Our target is the iron transporter FeoA, from the Terrabacteria group: MYLCDGTVGNSYKVKEIKLPINIEKRLEALGMTQGTPIEVLNSKGHGILIVKIRGTRFALGRNITKNILVG

Our starting binder is this nanobody, numbered sequentially along its chain: EVQLVESGGGVVQPGGSLRLSCAASGFTISGAFMYWYRQAAGIERELIASIDDKGGTSYVDSVKGRFTISRDNSENTMYLQMNSLRAEDTGLYYCASDDIYLMDRRRVFDFYWGQGTLVTVSS

Predicted starting complex, target first:
Amino acid sequence: MYLCDGTVGNSYKVKEIKLPINIEKRLEALGMTQGTPIEVLNSKGHGILIVKIRGTRFALGRNITKNILVG
Amino acid sequence: EVQLVESGGGVVQPGGSLRLSCAASGFTISGAFMYWYRQAAGIERELIASIDDKGGTSYVDSVKGRFTISRDNSENTMYLQMNSLRAEDTGLYYCASDDIYLMDRRRVFDFYWGQGTLVTVSS
């Protein structure tokens, strides 16, 4: 499933980031590495999510969340 | 609404020059990372040039010394000056942007593409 379909209150682990490699590297620098839990804190709709990664909160847009495969 | 609109593509002979433009609306480019990608027929889009939030630039080896990325914050526009064009430079050129590393936490982080402008290098 993709992160954009994640449910508020659940955590998901990154399986694959389907974005250009340079963007993948920037997301990895935020802590979005394989096996790292991403907690979905809130949804603004349309695939826009507020998430928590390694204790830090981020608001991620649809073009990012629709391209992150999670498990 | 964020939009990136490329222009300046066309047909040019080998050794020629073109200047591509990427006009941004819906955000201010001065704090963003901006990119040029290109896509030849049958190949995935490849990153060819980038400019960071402080104006630092990076290029892939195949364009280094021939292409120059720049931006004009007052026009909210990024450019790609392409010199010494070769047949292998033929392709669809996209501008892109991200704001993944923002100091201001009040906006949604995302990644944006333009629609592309075609460059054809042929005799």

Every structure and binding effect described here is predicted by computer rather than measured.

We begin with Y35T, I100R, F111N and Y112L, and this mutant underperforms the starting design in silico. Originally, the binder's Y35 rests on the target's I23, and its F111 covers the target's P20 and I23. With the mutations, no reliable binding pose emerges. Trading those rings for small polar groups probably removes useful hydrophobic contact, though we cannot separate the four changes. The starting design remains the current lead.

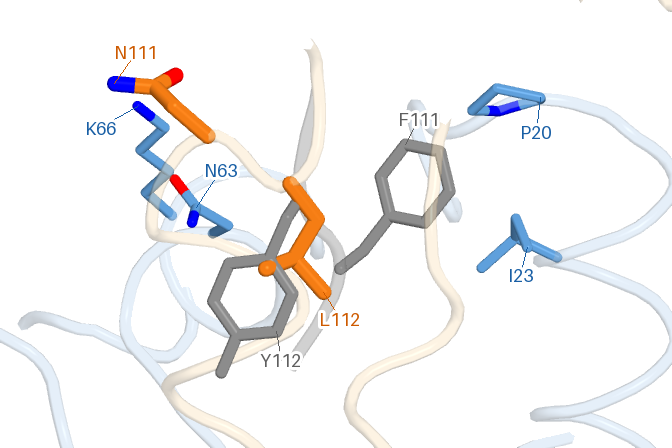
F111N and Y112L, laid onto the earlier pose, with old side chains gray, new ones orange and target residues P20, I23 and N63 blue. Here and below, any dashes link polar atoms that lie close in one sampled model; the discussion ignores those that don't recur across predictions.

Next come Y35A, D98G, D110K and Y112F. The mutant is predicted to bind more weakly, and its position is uncertain. In the current lead, D98 forms a salt bridge with the target's R26, while D110 hydrogen bonds to the target backbone at N63 and I64. Glycine and lysine are poorly equipped for those jobs, which may be part of the problem.

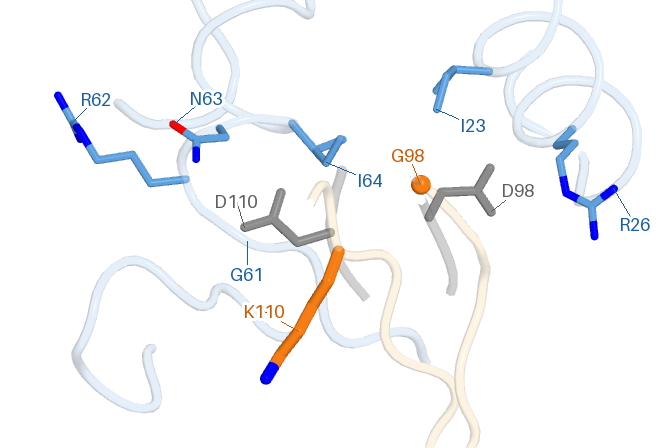
D110K and D98G near target residues I23, R26, N63 and I64.

What about F33K with D98W? This pair also underperforms in silico, with no dependable pose. Both original residues touch the target's R26, so we plausibly lose twice, by removing its acidic partner and by replacing a neighboring ring with a positive charge.

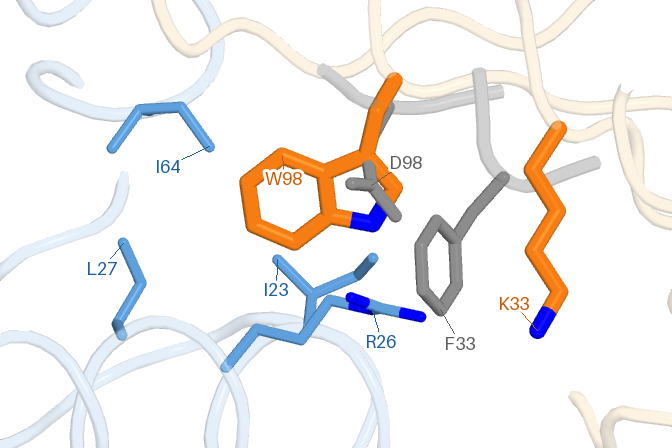
D98W and F33K beside target residues I23, R26 and L27.

With F33L, R107K and F111D, the prediction is again weaker binding. The mutant cannot be placed with any certainty. The binder's R107 only grazes the target's A59, so a likelier culprit is F111D, which puts a charge where a ring meets the target's nonpolar P20 and I23.

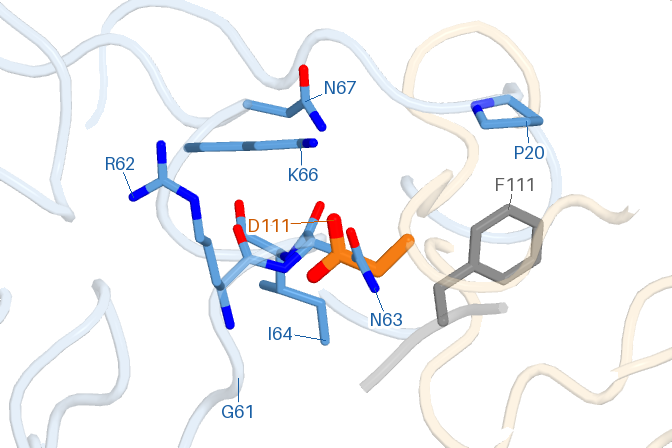
F111D, laid onto the earlier pose, near target residues P20, N63 and I64.

Now take F33R, Y35P and D98Y. This mutant performs about the same in silico, so we keep the current lead. Its R33 sits near the like charge of the target's R26, and its P35 gives up the contact with the target's I23. Its Y98 cannot form the salt bridge, yet lies against both target residues. That packing may offset the losses.

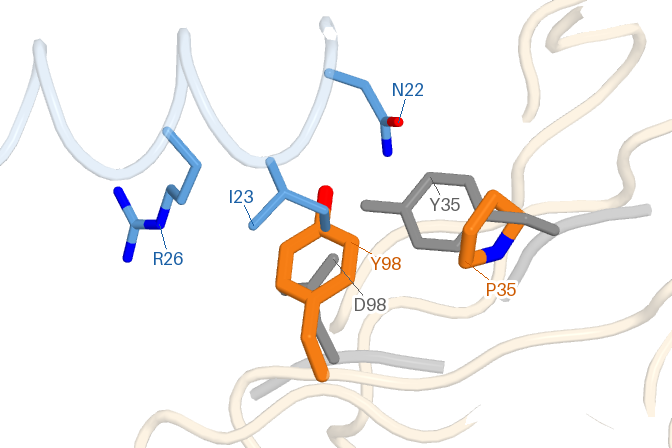
D98Y and Y35P with target residues N22, I23 and R26.

The mutant carrying T28D, Y101P and R105D is predicted to bind more weakly. None of the original residues touches the target consistently, and the mutant has no settled pose, so contacts do not explain this. Proline might distort CDR3, the binder's long third loop.

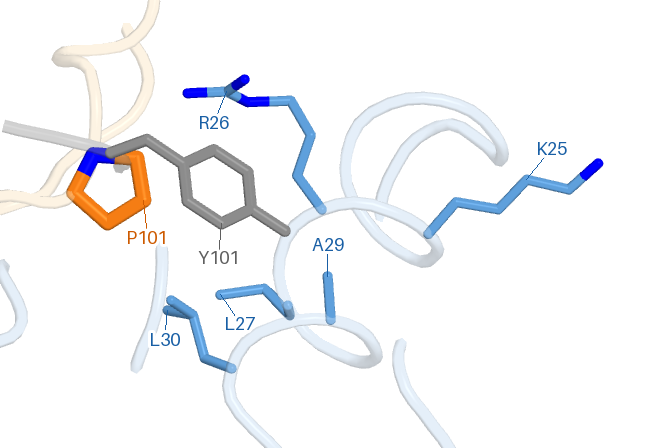
Y101P with target residues R26, A29 and L30.

Pairing Y101L with V108W gives a mutant that underperforms in silico. The binder's V108 normally tucks against the target's I48, A59 and L60. Tryptophan may be too bulky there, although we have no trustworthy pose to check.

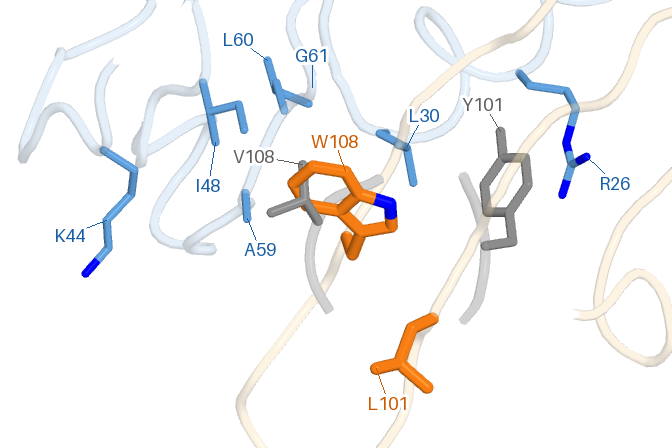
V108W and Y101L near target residues R26, I48, A59 and L60.

Then we have D98E and R106E, which together are predicted to bind more tightly. The binder's E98 keeps the salt bridge to the target's R26, although F33 loses its contact there. The binder's 106, previously unengaged, now lies against the target's I50 and pairs with its R57. Nearby, the binder's M103 settles onto the target's K44 and I48, and its D104 forms a salt bridge with that lysine. Reversing the charge probably helps the loop approach this basic patch. This mutant becomes the current lead.

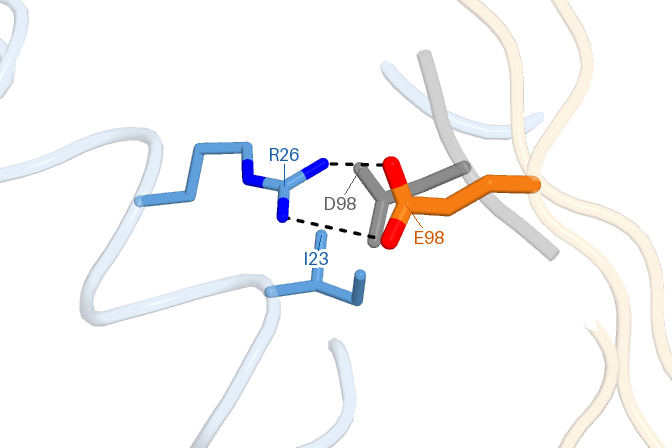
D98E beside target residues I23 and R26.

From there, E98D, D99Y, M103I and E106V underperform in silico. The restored aspartate still pairs with the target's R26. However, valine cannot form the salt bridge to the target's R57, and isoleucine only brushes the target's I48, where methionine covers both K44 and I48. A looser hold on that patch is the likely cost.

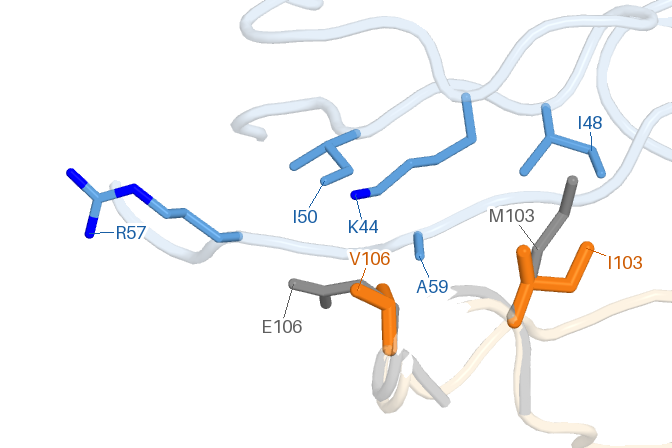
E106V and M103I with target residues K44, I48, I50 and R57.

Consider M103F, E106D, D110T and Y112L. Predicted binding is far weaker, and no convincing pose appears. In the current lead, D110 hydrogen bonds to the target backbone at R62, N63 and I64. Aspartate suits the exposed amides at the start of a helix, and threonine may not replace it well. The shorter acid at binder position 106 might also struggle to reach the target's R57.

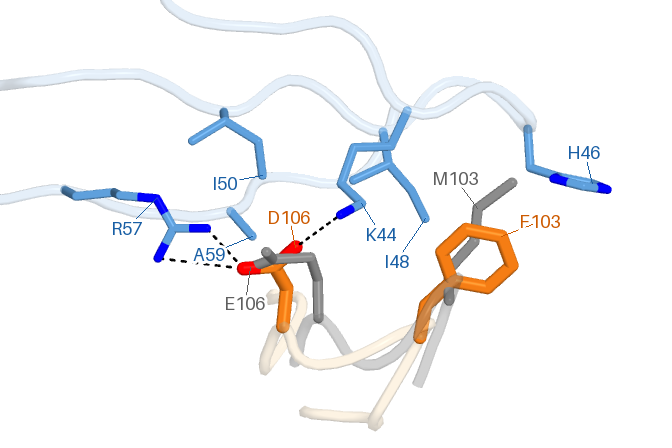
E106D and M103F near target residues K44, I48, I50 and R57.

We move to T57I, M103Y, D104R and F109L, a mutant that outperforms the current lead in silico. Its L109 preserves the backbone hydrogen bonds with the target's A59 and G61, and now touches L60 as well as I64. Its Y103 takes over the methionine's contacts. Its R104 hydrogen bonds to the backbone of the target's K44, whose charge now pairs with the binder's E106. The binder's I57 makes no lasting contact. We cannot credit any single mutation, and all four go forward.

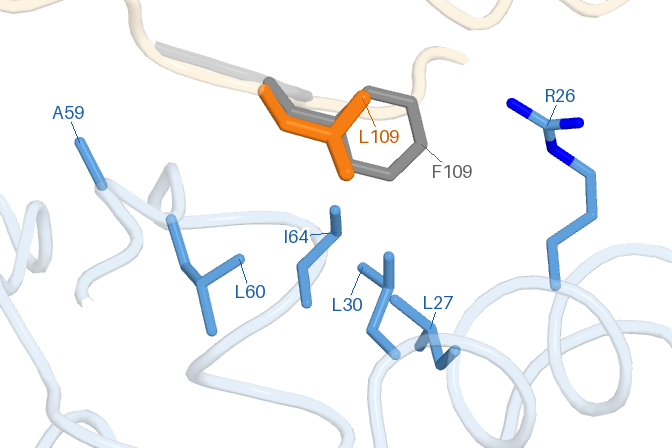
F109L among target residues L27, L30, A59, L60 and I64.

Add Y103T and L109I, and the mutant is predicted to bind much more weakly. Threonine loses the tyrosine's hold on the target's K44 and I48. Isoleucine keeps the backbone bonds but no longer reaches the target's I64, and the binder's V108 slips off the target's I48 and L60. A shorter side chain at one position and different branching at the other seem to loosen the loop's fit.

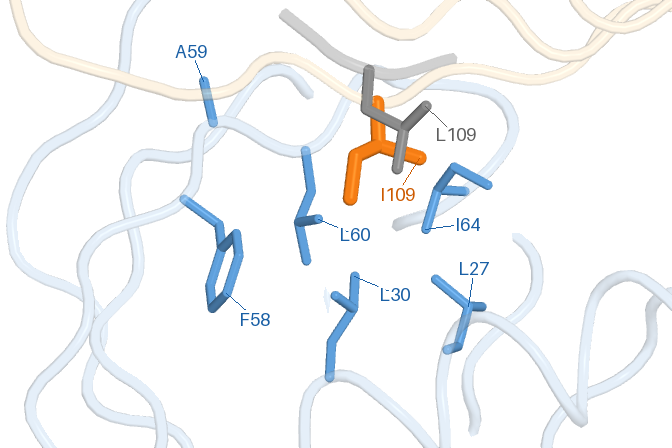
L109I with target residues F58, A59, L60 and I64.

Here is a single mutation, F111T, and it underperforms badly in silico. Threonine retains contact with the target's I23, and its backbone still bonds to N63, but it leaves the target's P20. The binder's Y35 and L109 also lose some packing. Because this change stands alone, it is good evidence that position 111 benefits from a large hydrophobic side chain.

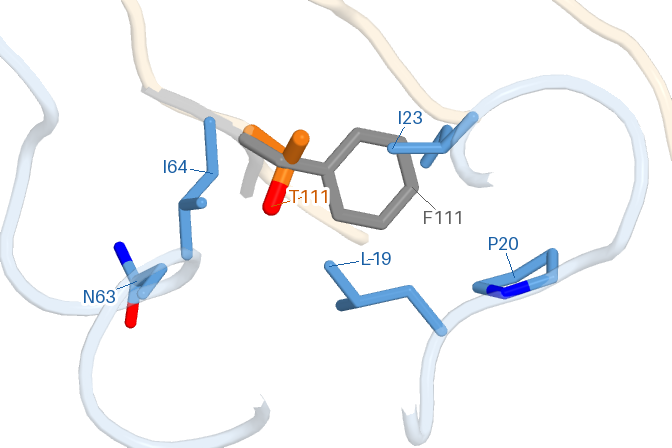
F111T beside target residues L19, P20, I23 and N63.

The combination of F33I, E98Y and E106Q is predicted to bind more tightly. It gives up salt bridges to the target's R26, K44 and R57. In exchange, the binder's Y98 spans the target's I23 and R26, and its Y35 gains a hydrogen bond to that arginine. The binder's I33 and Q106 keep contact with the target's R26 and I50, respectively. Exposed salt bridges compete with water, so improved packing may outweigh them here. This is now the current lead.

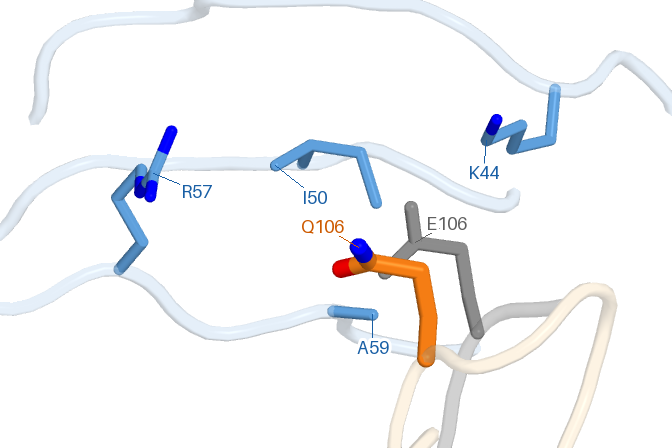
E106Q with target residues K44, I50, R57 and A59.

A32G on its own outperforms that design in silico. Neither alanine nor glycine makes steady contact with the target, though elsewhere the binder's D110 gains a hydrogen bond to the target's N63. Glycine might let the first binding loop adjust, but the contacts offer no direct explanation. We carry it forward.

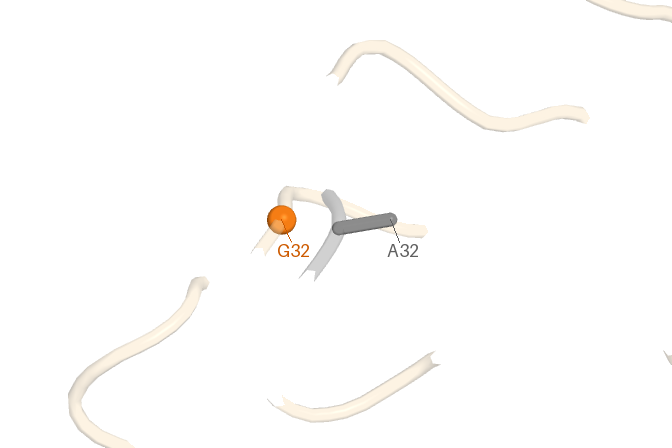
A32G, with no target residue close enough to draw.

How does V108M fare? It is predicted to bind far more weakly. Methionine still touches the target's I48 and A59 and adds G61, while the binder's Y98 gains contacts too. But the binder's Y103 loses its hydrogen bond to the target's H46 and its packing against I48, and the binder's Q106 leaves the target's A59. The longer side chain appears to displace its neighbors.

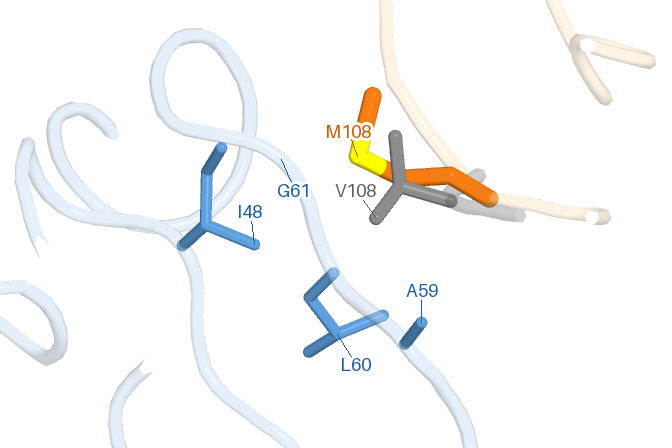
V108M among target residues I48, A59, L60 and G61.

Together, Q106W, V108L, L109Y and F111L underperform by a wide margin in silico. The new tryptophan spreads over the target's I50, R57, F58 and A59. Meanwhile, the binder's L108 loses the target's I48, its Y109 shifts from the target's L60 and I64 to L30 and F58, and its L111 leaves the target's L19, P20 and I23. The binder's Y37 also loses the target's P20 and N22. The added surface apparently cannot make up for the disturbed fit.

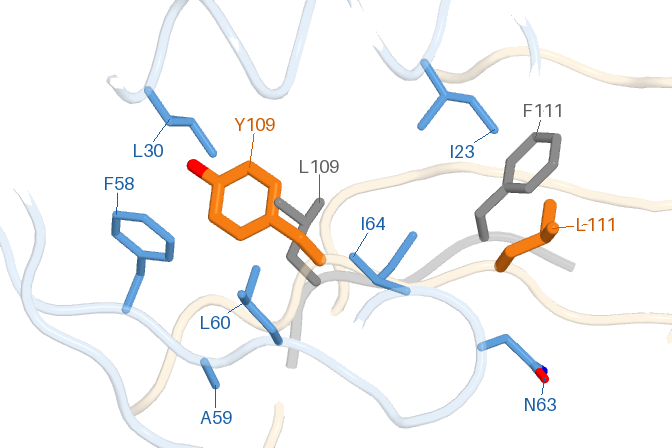
L109Y and F111L with target residues I23, L30, F58, L60 and I64.

L109F restores the original residue, and the mutant is predicted to bind more weakly. The backbone bonds and the contact with the target's L60 survive, but contact with its I64 goes. So do hydrogen bonds from the binder's Y103 and D110 to the target's H46 and N63, respectively. Leucine seems to fit this spot better than a rigid ring.

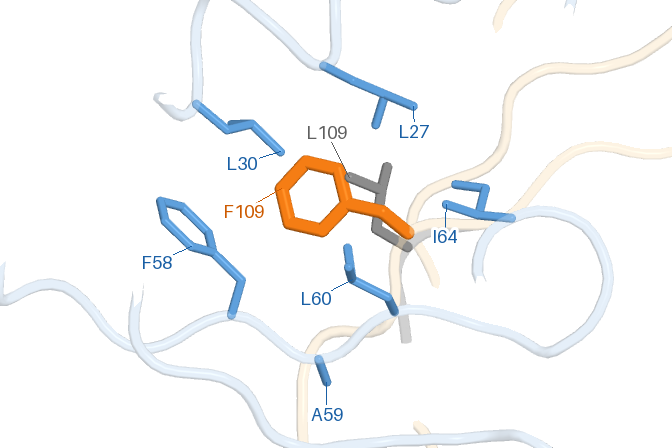
L109F near target residues L27, L30, L60 and I64.

That leaves the A32G mutant as our best design, predicted to bind far more tightly than the start. Altogether it carries A32G, F33I, T57I, D98Y, M103Y, D104R, R106Q and F109L, and its interface is modelled with confidence.

Here is its sequence: EVQLVESGGGVVQPGGSLRLSCAASGFTISGGIMYWYRQAAGIERELIASIDDKGGISYVDSVKGRFTISRDNSENTMYLQMNSLRAEDTGLYYCASYDIYLYRRQRVLDFYWGQGTLVTVSS

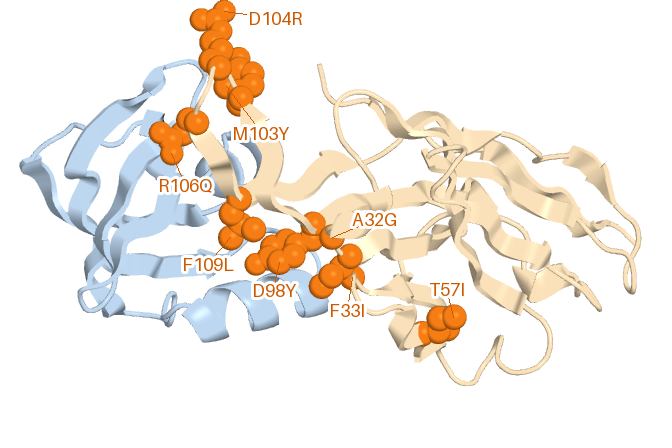
The final complex, with the target pale blue, the binder pale orange and side chains that differ from the start as orange spheres.

So what does FeoA want from a binder? The predictions favor a closely fitted CDR3 segment: a compact valine at 108 against the target's I48 and A59, a leucine at 109 against its L60 and I64, an aspartate at 110 bonding to its helix backbone, and a phenylalanine at 111 covering its L19, P20 and I23. Backbone hydrogen bonds from binder position 109 to the target's A59 and G61 hold that segment in register.

Around it, they favor binder tyrosines at 35 and 98 for the target's I23 and R26, and at 103 for its H46 and I48, with the framework's Y37, L47 and W113 meeting the target's P20 and N22. Glycine is preferred at binder position 32. At 106, glutamate and glutamine both appear in improved designs, and salt bridges look optional.

The predictions argue against lengthening 108, putting isoleucine or a ring at 109, and shrinking 111. More tentatively, since those mutations come in groups, they also argue against shortening 103 or replacing the aspartate at 110. On this target, a new contact seems worth having only when the neighboring residues keep their fit.